The target is the CRISPR system Cms protein Csm2, from a bacterium: MNEVKERLEKLKKLSELKEEDFAIPKRGIAYKIAYDFSQGKRKITISQLRKIFSEILSTCEEAERDLVQARRKKVLIYPKIYYATGRGLIPLEFSKILETILDKVEDKEDFEKLKDFMMALVAYFTAFEKGEERYERF

The starting design is a 71-residue minibinder: SELEFFEAFLLDMVELAEEIGTPDAYKSALKIMSSLSIALAKKKNKSELIKKFRKKAKKLLKKAEKKEAKQ

Predicted starting complex, target first:
Amino acid sequence: MNEVKERLEKLKKLSELKEEDFAIPKRGIAYKIAYDFSQGKRKITISQLRKIFSEILSTCEEAERDLVQARRKKVLIYPKIYYATGRGLIPLEFSKILETILDKVEDKEDFEKLKDFMMALVAYFTAFEKGEERYERF
Amino acid sequence: SELEFFEAFLLDMVELAEEIGTPDAYKSALKIMSSLSIALAKKKNKSELIKKFRKKAKKLLKKAEKKEAKQ
């Protein structure tokens, strides 16, 4: 996780991130986060992520219509993330990673990248949670 | 295997886009699939995977267009 945090902190804006930097299997940031938080005591399930993901997605869609409102909605995501941590739904380390990502989101291109990143992240969490059992039937 | 896991990821991208059900969700999934296809094409011995990936992406695009037409 230190490598992932360093890669994210080096970004000035989230739009600098290419899909191959986050979505590629094994080396991508989204893969690494989902793998790490699908293991052991820090395991996060899709249902625990669903509310946060829906809020982020709604905010990204707002940015297509009204960037100023999207920025306001983004600011309101921060306390919701830490509320989930306080309820024990997600680990503090994961909340800090999301905060770092959100801090890099300012312009329309950043919100577009945030949407793509979250799509890849949730898909990898799903793949790890359901495991290869889905595959082995085919 | 790595191929089987990548196919699971692709299916999960499709399922997530279908769950959300908006044209933007399908477009995001297609963008990620397309960019990954280009990145993987730079690596030898991945051409068969890329062909399967593109076929699934085309099917997803057709579903997205049908959803837009019904809206």
């Amino acid at each position: 996780m230190n490598e992932v945090k360093e890669r994210l902190e080096k970004l000035k804006k989230l739009s600098e991130l290419k899909e191959e930097d986050f979505a590629i299997p094994k080396r991508g940031i989204a893969y690494k986060i989902a793998y790490d938080f699908s293991q052991g005591k820090r395991k996060i399930t899709i249902s625990q992520l669903r509310k946060i993901f829906s809020e982020i997605l709604s905010t990204c869609e707002e940015a297509e219509r009204d960037l100023v409102q999207a920025r306001r909605k983004k600011v309101l995501i921060y306390p919701k993330i830490y509320y989930a941590t306080g309820r024990g739904l997600i680990p503090l380390e994961f909340s800090k990673i999301l905060e770092t990502i959100l801090d890099k989101v300012e312009d329309k291109e950043d919100f577009e990248k945030l949407k793509d990143f979250m799509m890849a992240l949730v898909a990898y969490f799903t793949a790890f949670e359901k495991g290869e059992e889905r595959y082995e039937r085919f | 295997s790595e191929l089987e896991f990548f196919e699971a990821f692709l299916l999960d991208m499709v399922e997530l886009a279908e769950e959300i059900g908006t044209p933007d969700a399908y477009k995001s999934a297609l963008k990620i699939m397309s960019s990954l296809s280009i990145a993987l094409a730079k690596k030898k011995n991945k051409s068969e995977l890329i062909k399967k990936f593109r076929k699934k992406a085309k099917k997803l695009l057709k579903k997205a267009e049908k959803k837009e037409a019904k809206q």

The site is mostly helical. On the target, Phe53, Leu57 and much of the stretch from Met119 to Phe128 offer a nonpolar surface, bordered by acidic Glu19, Glu112 and Asp116, basic Arg50 and Lys130, and a loop from Ile24 to Arg27. The binder meets it with two helices. All structures and outcomes here come from computational prediction, and real binding may differ.

The first mutant combines two binder swaps, Glu7 to Ile and Ile32 to Asn. Glu7 has no steady partner, while Ile32 rests against target Asp116. The pair is disfavored by the calculation, and the mutant cannot be placed reliably on the target. Losing nonpolar packing at position 32 is a plausible cause, but the swaps are not tested separately.

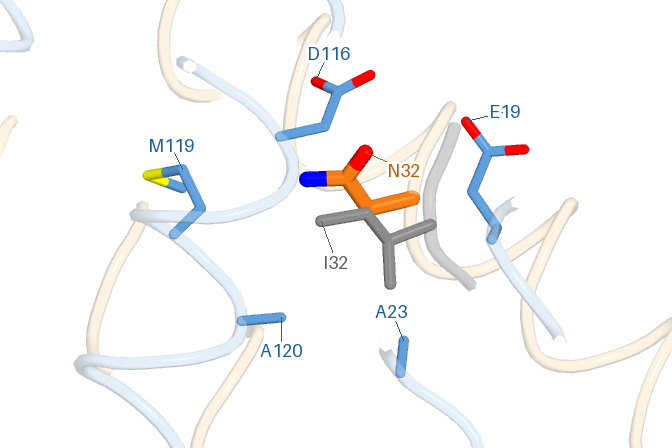
Ile32 to Asn, overlaid on the earlier pose near target Asp116, Met119 and Ala120, with the old side chain gray, the new one orange and target residues blue. Each close-up shows one of several predicted models, with close polar atoms joined by dashes; the discussion ignores those that don't recur across predictions.

In the binder's second helix, Leu36 to Ser replaces a side chain lying against target Ala23 and Ile24. The modelled interaction gets much stronger, making this the best design so far. Serine keeps both neighbors, and binder Leu40 now reaches target Pro25. The smaller residue may let the helix settle closer to the target's loop.

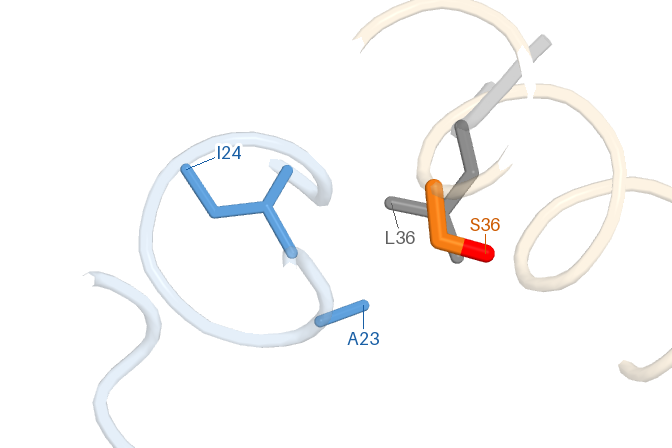
Leu36 to Ser beside target Ala23 and Ile24.

One turn along, Ala39 to Glu alters a binder residue that only grazes target Ile24. The swap is predicted to be helpful and is kept. Glutamate forms a salt bridge with target Arg27, probably exploiting a charge that alanine could neither reach nor complement.

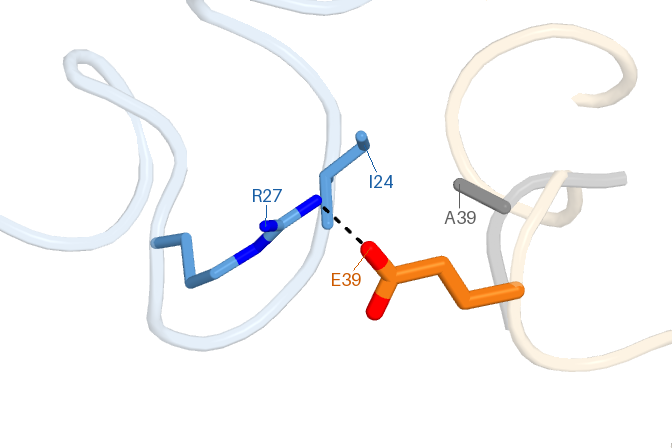
Ala39 to Glu with target Ile24 and Arg27.

In the first helix, Phe9 to Tyr adds a hydroxyl to a binder ring seated on target Ala123 and Tyr124. The result is a large predicted loss. Tyrosine keeps those contacts, adds target Ala120 and hydrogen-bonds to the backbone of target Ala23, but binder residues 32, 36 and 38 each lose a contact. In this setting, accommodating the hydroxyl may disturb the second helix.

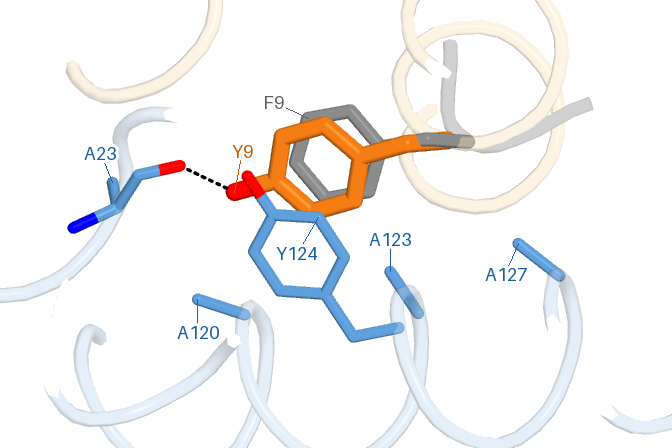
Phe9 to Tyr among target Ala23, Ala120, Ala123 and Tyr124.

Phe9 to Trp puts a larger ring on the same two target residues. The calculation strongly disfavors it. Although tryptophan retains both contacts, binder Ile20 and Ser28 come away from target Met119, suggesting that the bulk shifts the binder.

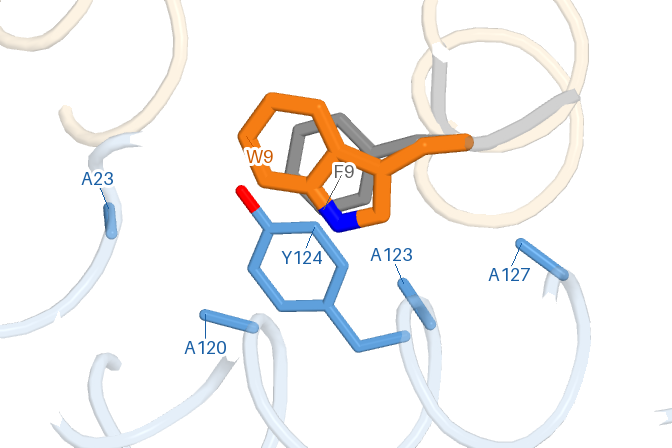
Phe9 to Trp near target Ala123 and Tyr124.

Binder Met13 lies on target Met119 and Ala123, and the next swap is Met13 to Ile. The modelled interaction gets weaker. Isoleucine touches only Ala123, perhaps because a shorter side chain that branches next to the backbone cannot span the patch.

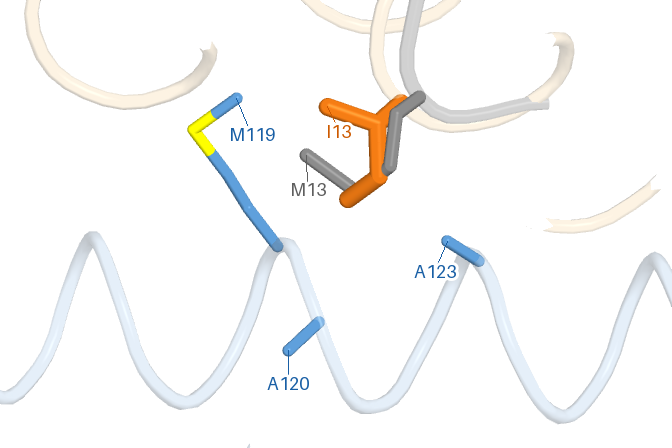
Met13 to Ile facing target Met119, Ala120 and Ala123.

Lys31 to Asn changes a second-helix residue that forms salt bridges with target Glu19 and Asp116. This is predicted to be very harmful. Short and neutral, asparagine hardly reaches either acid, and the missing charge pairing is the likely cost.

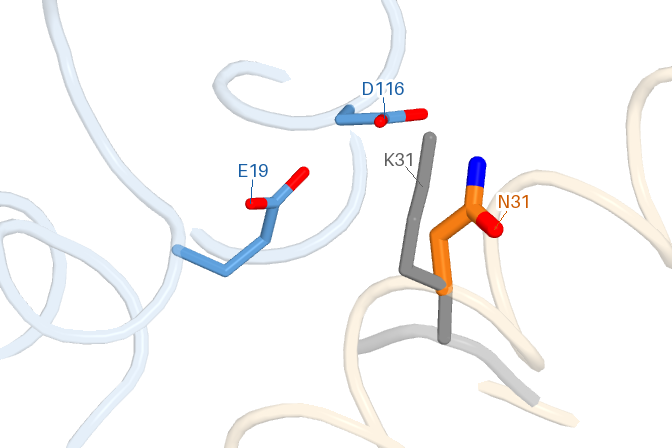
Lys31 to Asn with target Glu19 and Asp116.

Lys31 to Arg offers those target acids a different positive group. A predicted gain follows, and the mutant becomes the best design so far. Arginine keeps the bridge to Asp116 and trades target Glu19 for Glu112, which it also lies against. Its broad guanidinium group may suit this pair well enough to offset nearby target Lys115 and the loosening of binder Met13's contacts.

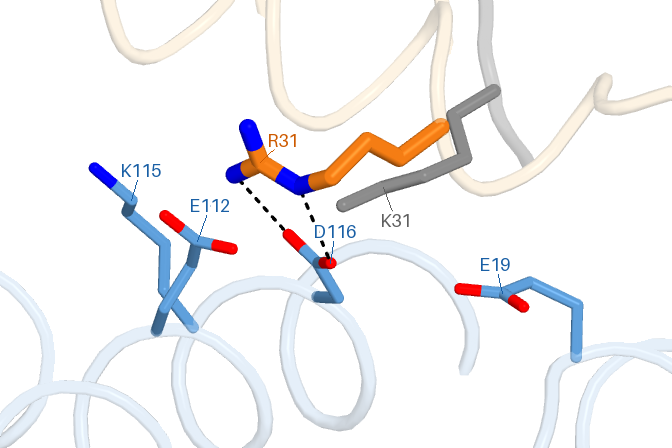
Lys31 to Arg among target Glu19, Glu112, Lys115 and Asp116.

Ser28 to Asp replaces a binder residue that touches target Lys115 and hydrogen-bonds to target Asp116. The swap is heavily disfavored by the calculation, and no dependable pose emerges. A carboxylate here would probably repel Asp116 where the hydroxyl could donate a hydrogen bond.

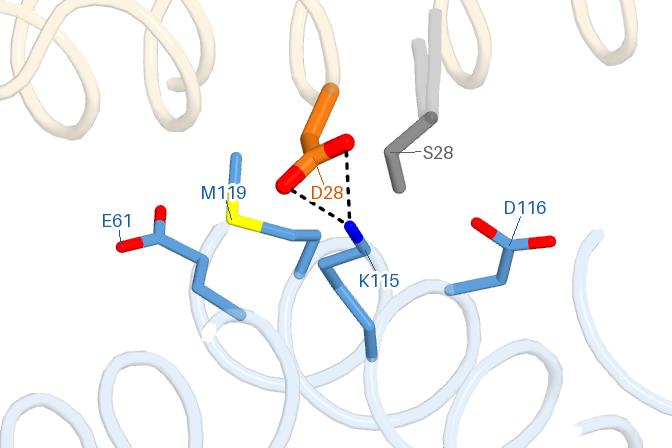
Ser28 to Asp, overlaid on the earlier pose near target Lys115 and Asp116.

Ser36 to Thr adds a methyl group to a binder residue that by now just brushes target Glu20. The modelled interaction weakens sharply. Threonine contacts target Ala23 and Pro25, but binder Arg31 loses its bridge to target Glu112. Together with the leucine result, this suggests that bulk here moves the helix out of its preferred position.

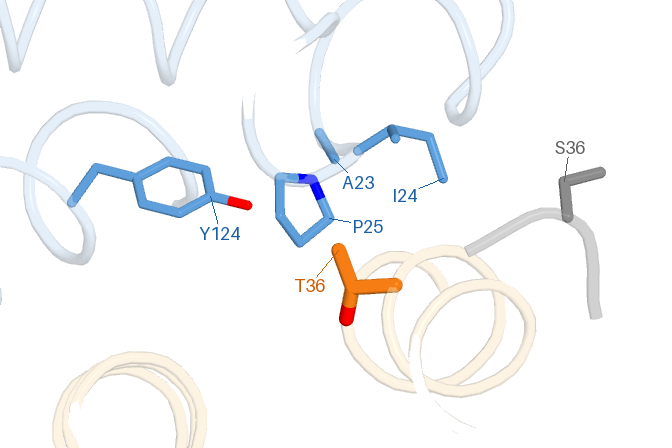
Ser36 to Thr near target Ala23 and Pro25, with the old binder overlaid on the new pose.

The binder's own Glu19, in the first helix, pairs with target Arg50. Changing Glu19 to Tyr brings a large predicted loss. The ring makes only glancing contact with the arginine, and contacts gained elsewhere apparently cannot replace the salt bridge.

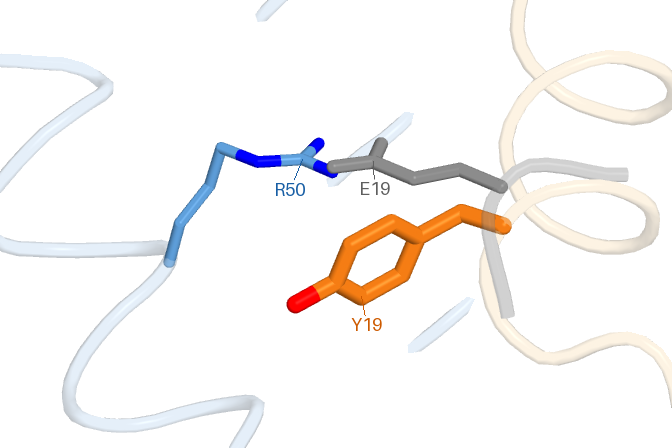
Binder Glu19 to Tyr beside target Arg50.

The next mutant joins Phe9 to Tyr with Met13 to Leu. In the best design so far, Phe9 sits on target Ala120, Ala123 and Tyr124, while Met13 scarcely meets target Met119 and Ala123. The combination is favored by the calculation, and both swaps are carried forward. Tyr9 rests on Ala123 and Tyr124, without the backbone hydrogen bond seen earlier, and Leu13 restores packing on Met119 and Ala123. Leucine may make the tyrosine easier to accommodate, but it is not tried alone, and Arg31 has also arrived since the earlier tyrosine mutant, so neither swap can take the credit.

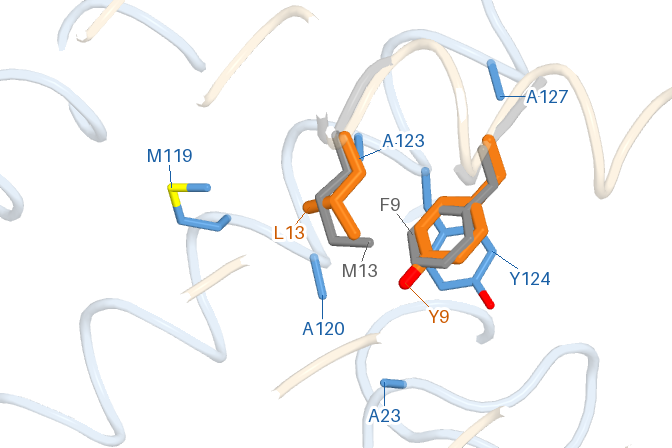
Phe9 to Tyr and Met13 to Leu over target Met119, Ala123 and Tyr124.

Ile20 to Met changes the binder residue covering target Phe53 and Leu57. The calculation goes strongly against it. Methionine keeps Leu57 but leaves Phe53 for target Glu61 and Met119. Compact isoleucine seems to fit this nonpolar patch better than a long, flexible chain.

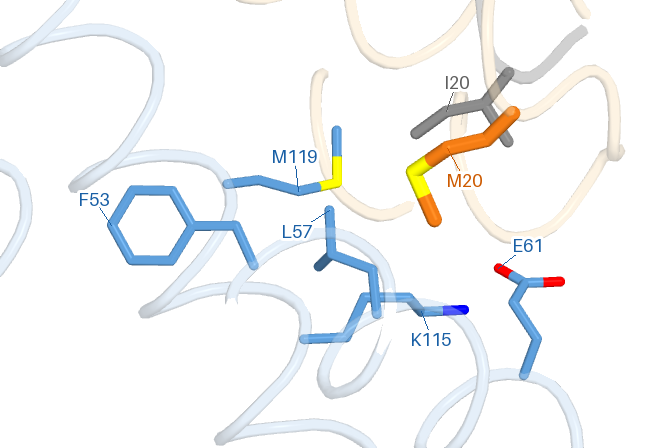
Ile20 to Met among target Phe53, Leu57, Glu61 and Met119.

Asp12 to Glu lengthens a binder acid that touches target Ala123 and Thr126, hydrogen-bonds to the backbone of Ala127 and pairs with Lys130. The swap is predicted to be harmful. Glutamate keeps its salt bridge, but the backbone hydrogen bond disappears, as does binder Glu15's bridge to Lys130. The shorter acid probably has the reach this arrangement needs.

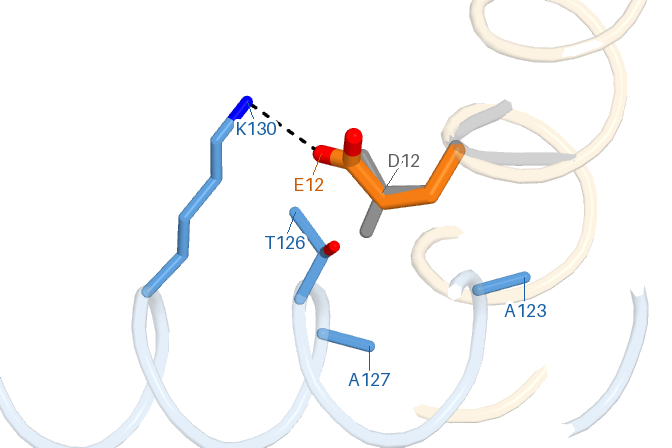
Asp12 to Glu with target Ala123, Thr126, Ala127 and Lys130.

Early in the second helix, Ala25 to Phe enlarges a binder residue that makes faint contact with target Met119. The predicted loss is large, and the binder's placement becomes uncertain. There may simply be no room for a ring.

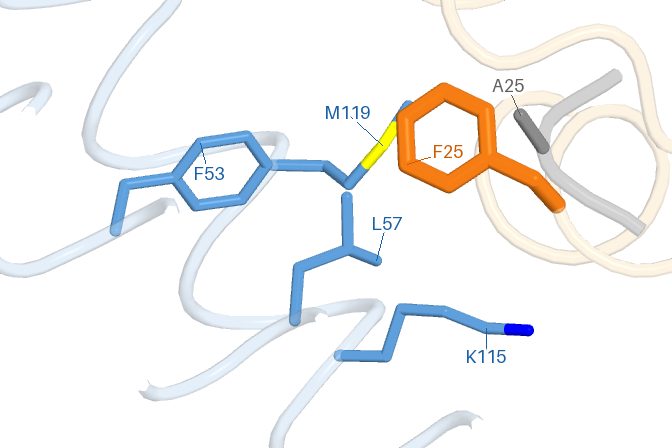
Ala25 to Phe, overlaid on the earlier pose near target Phe53, Leu57 and Met119.

Leu13 to Ala trims the binder side chain that covers target Met119 and Ala123. It is predicted to do considerable harm, and no trustworthy pose is found. A methyl group would likely leave a gap in the nonpolar center of the interface.

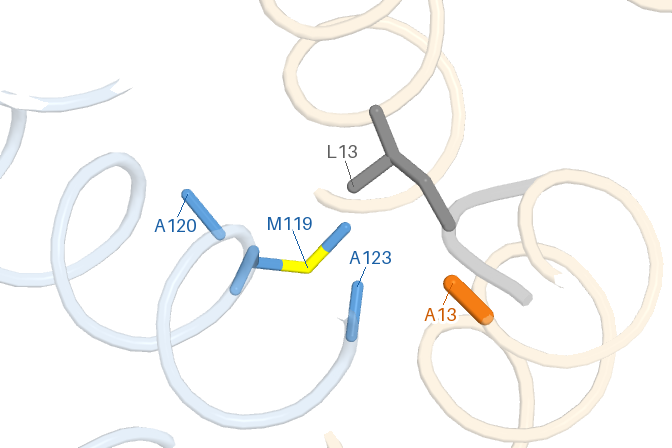
Leu13 to Ala, overlaid on the earlier pose near target Met119 and Ala123.

Another mutant pairs Ser35 to Ala with Glu39 to Ala. Binder Ser35 rests on target Glu19, and binder Glu39 bridges to target Arg27. The modelled interaction gets far weaker. Ala35 keeps its contact and Ala39 touches target Ile24, but the Arg27 bridge is gone, along with binder Arg31's bridge to target Glu112. The earlier gain from Glu39 suggests that its removal contributes, though the share due to position 35 is unknown.

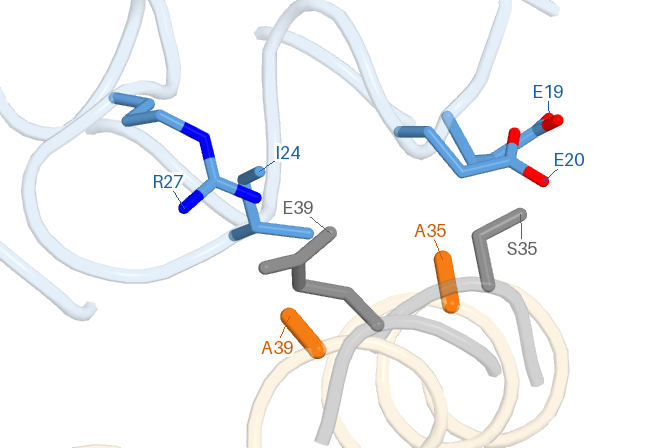
Ser35 to Ala and Glu39 to Ala with target Glu19, Ile24 and Arg27.

The best design overall carries Phe9 to Tyr, Met13 to Leu, Lys31 to Arg, Leu36 to Ser and Ala39 to Glu. The calculation favors it strongly over the start and models its interface with confidence.

Its sequence is: SELEFFEAYLLDLVELAEEIGTPDAYKSALRIMSSSSIELAKKKNKSELIKKFRKKAKKLLKKAEKKEAKQ

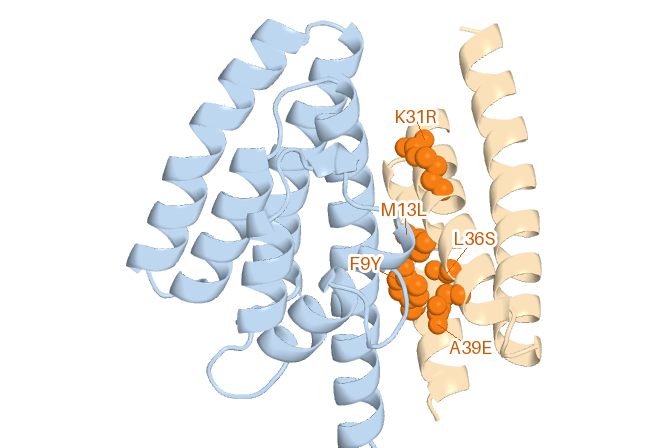
The final complex, with the target pale blue, the binder pale orange and side chains that differ from the start as orange spheres.

Against this target, the predictions favor a closely fitted nonpolar face on the binder's first helix. Phe5 and Tyr9 cover the region around target Tyr124, Leu13 spans target Met119 and Ala123, and Leu16 and Ile20 meet target Phe53. Tyrosine at position 9 is favored only in the design that also has Leu13 and Arg31. Phe5 and Leu16 are never varied, so their roles rest on modelled contacts alone.

Around this face, the predictions favor complementary charges of suitable length: binder Asp12 for target Lys130, binder Glu19 for target Arg50, binder Arg31 for target Glu112 and Asp116, and binder Glu39 for target Arg27. The second helix does best with small residues at positions 25, 28 and 36, including a serine hydroxyl for target Asp116. The swaps to avoid, by these predictions, are those that put an acid at 28, add bulk at 25 or 36, remove the charge at 19, 31 or 39, lengthen 12 or 20, or place tryptophan at 9 or isoleucine or alanine at 13.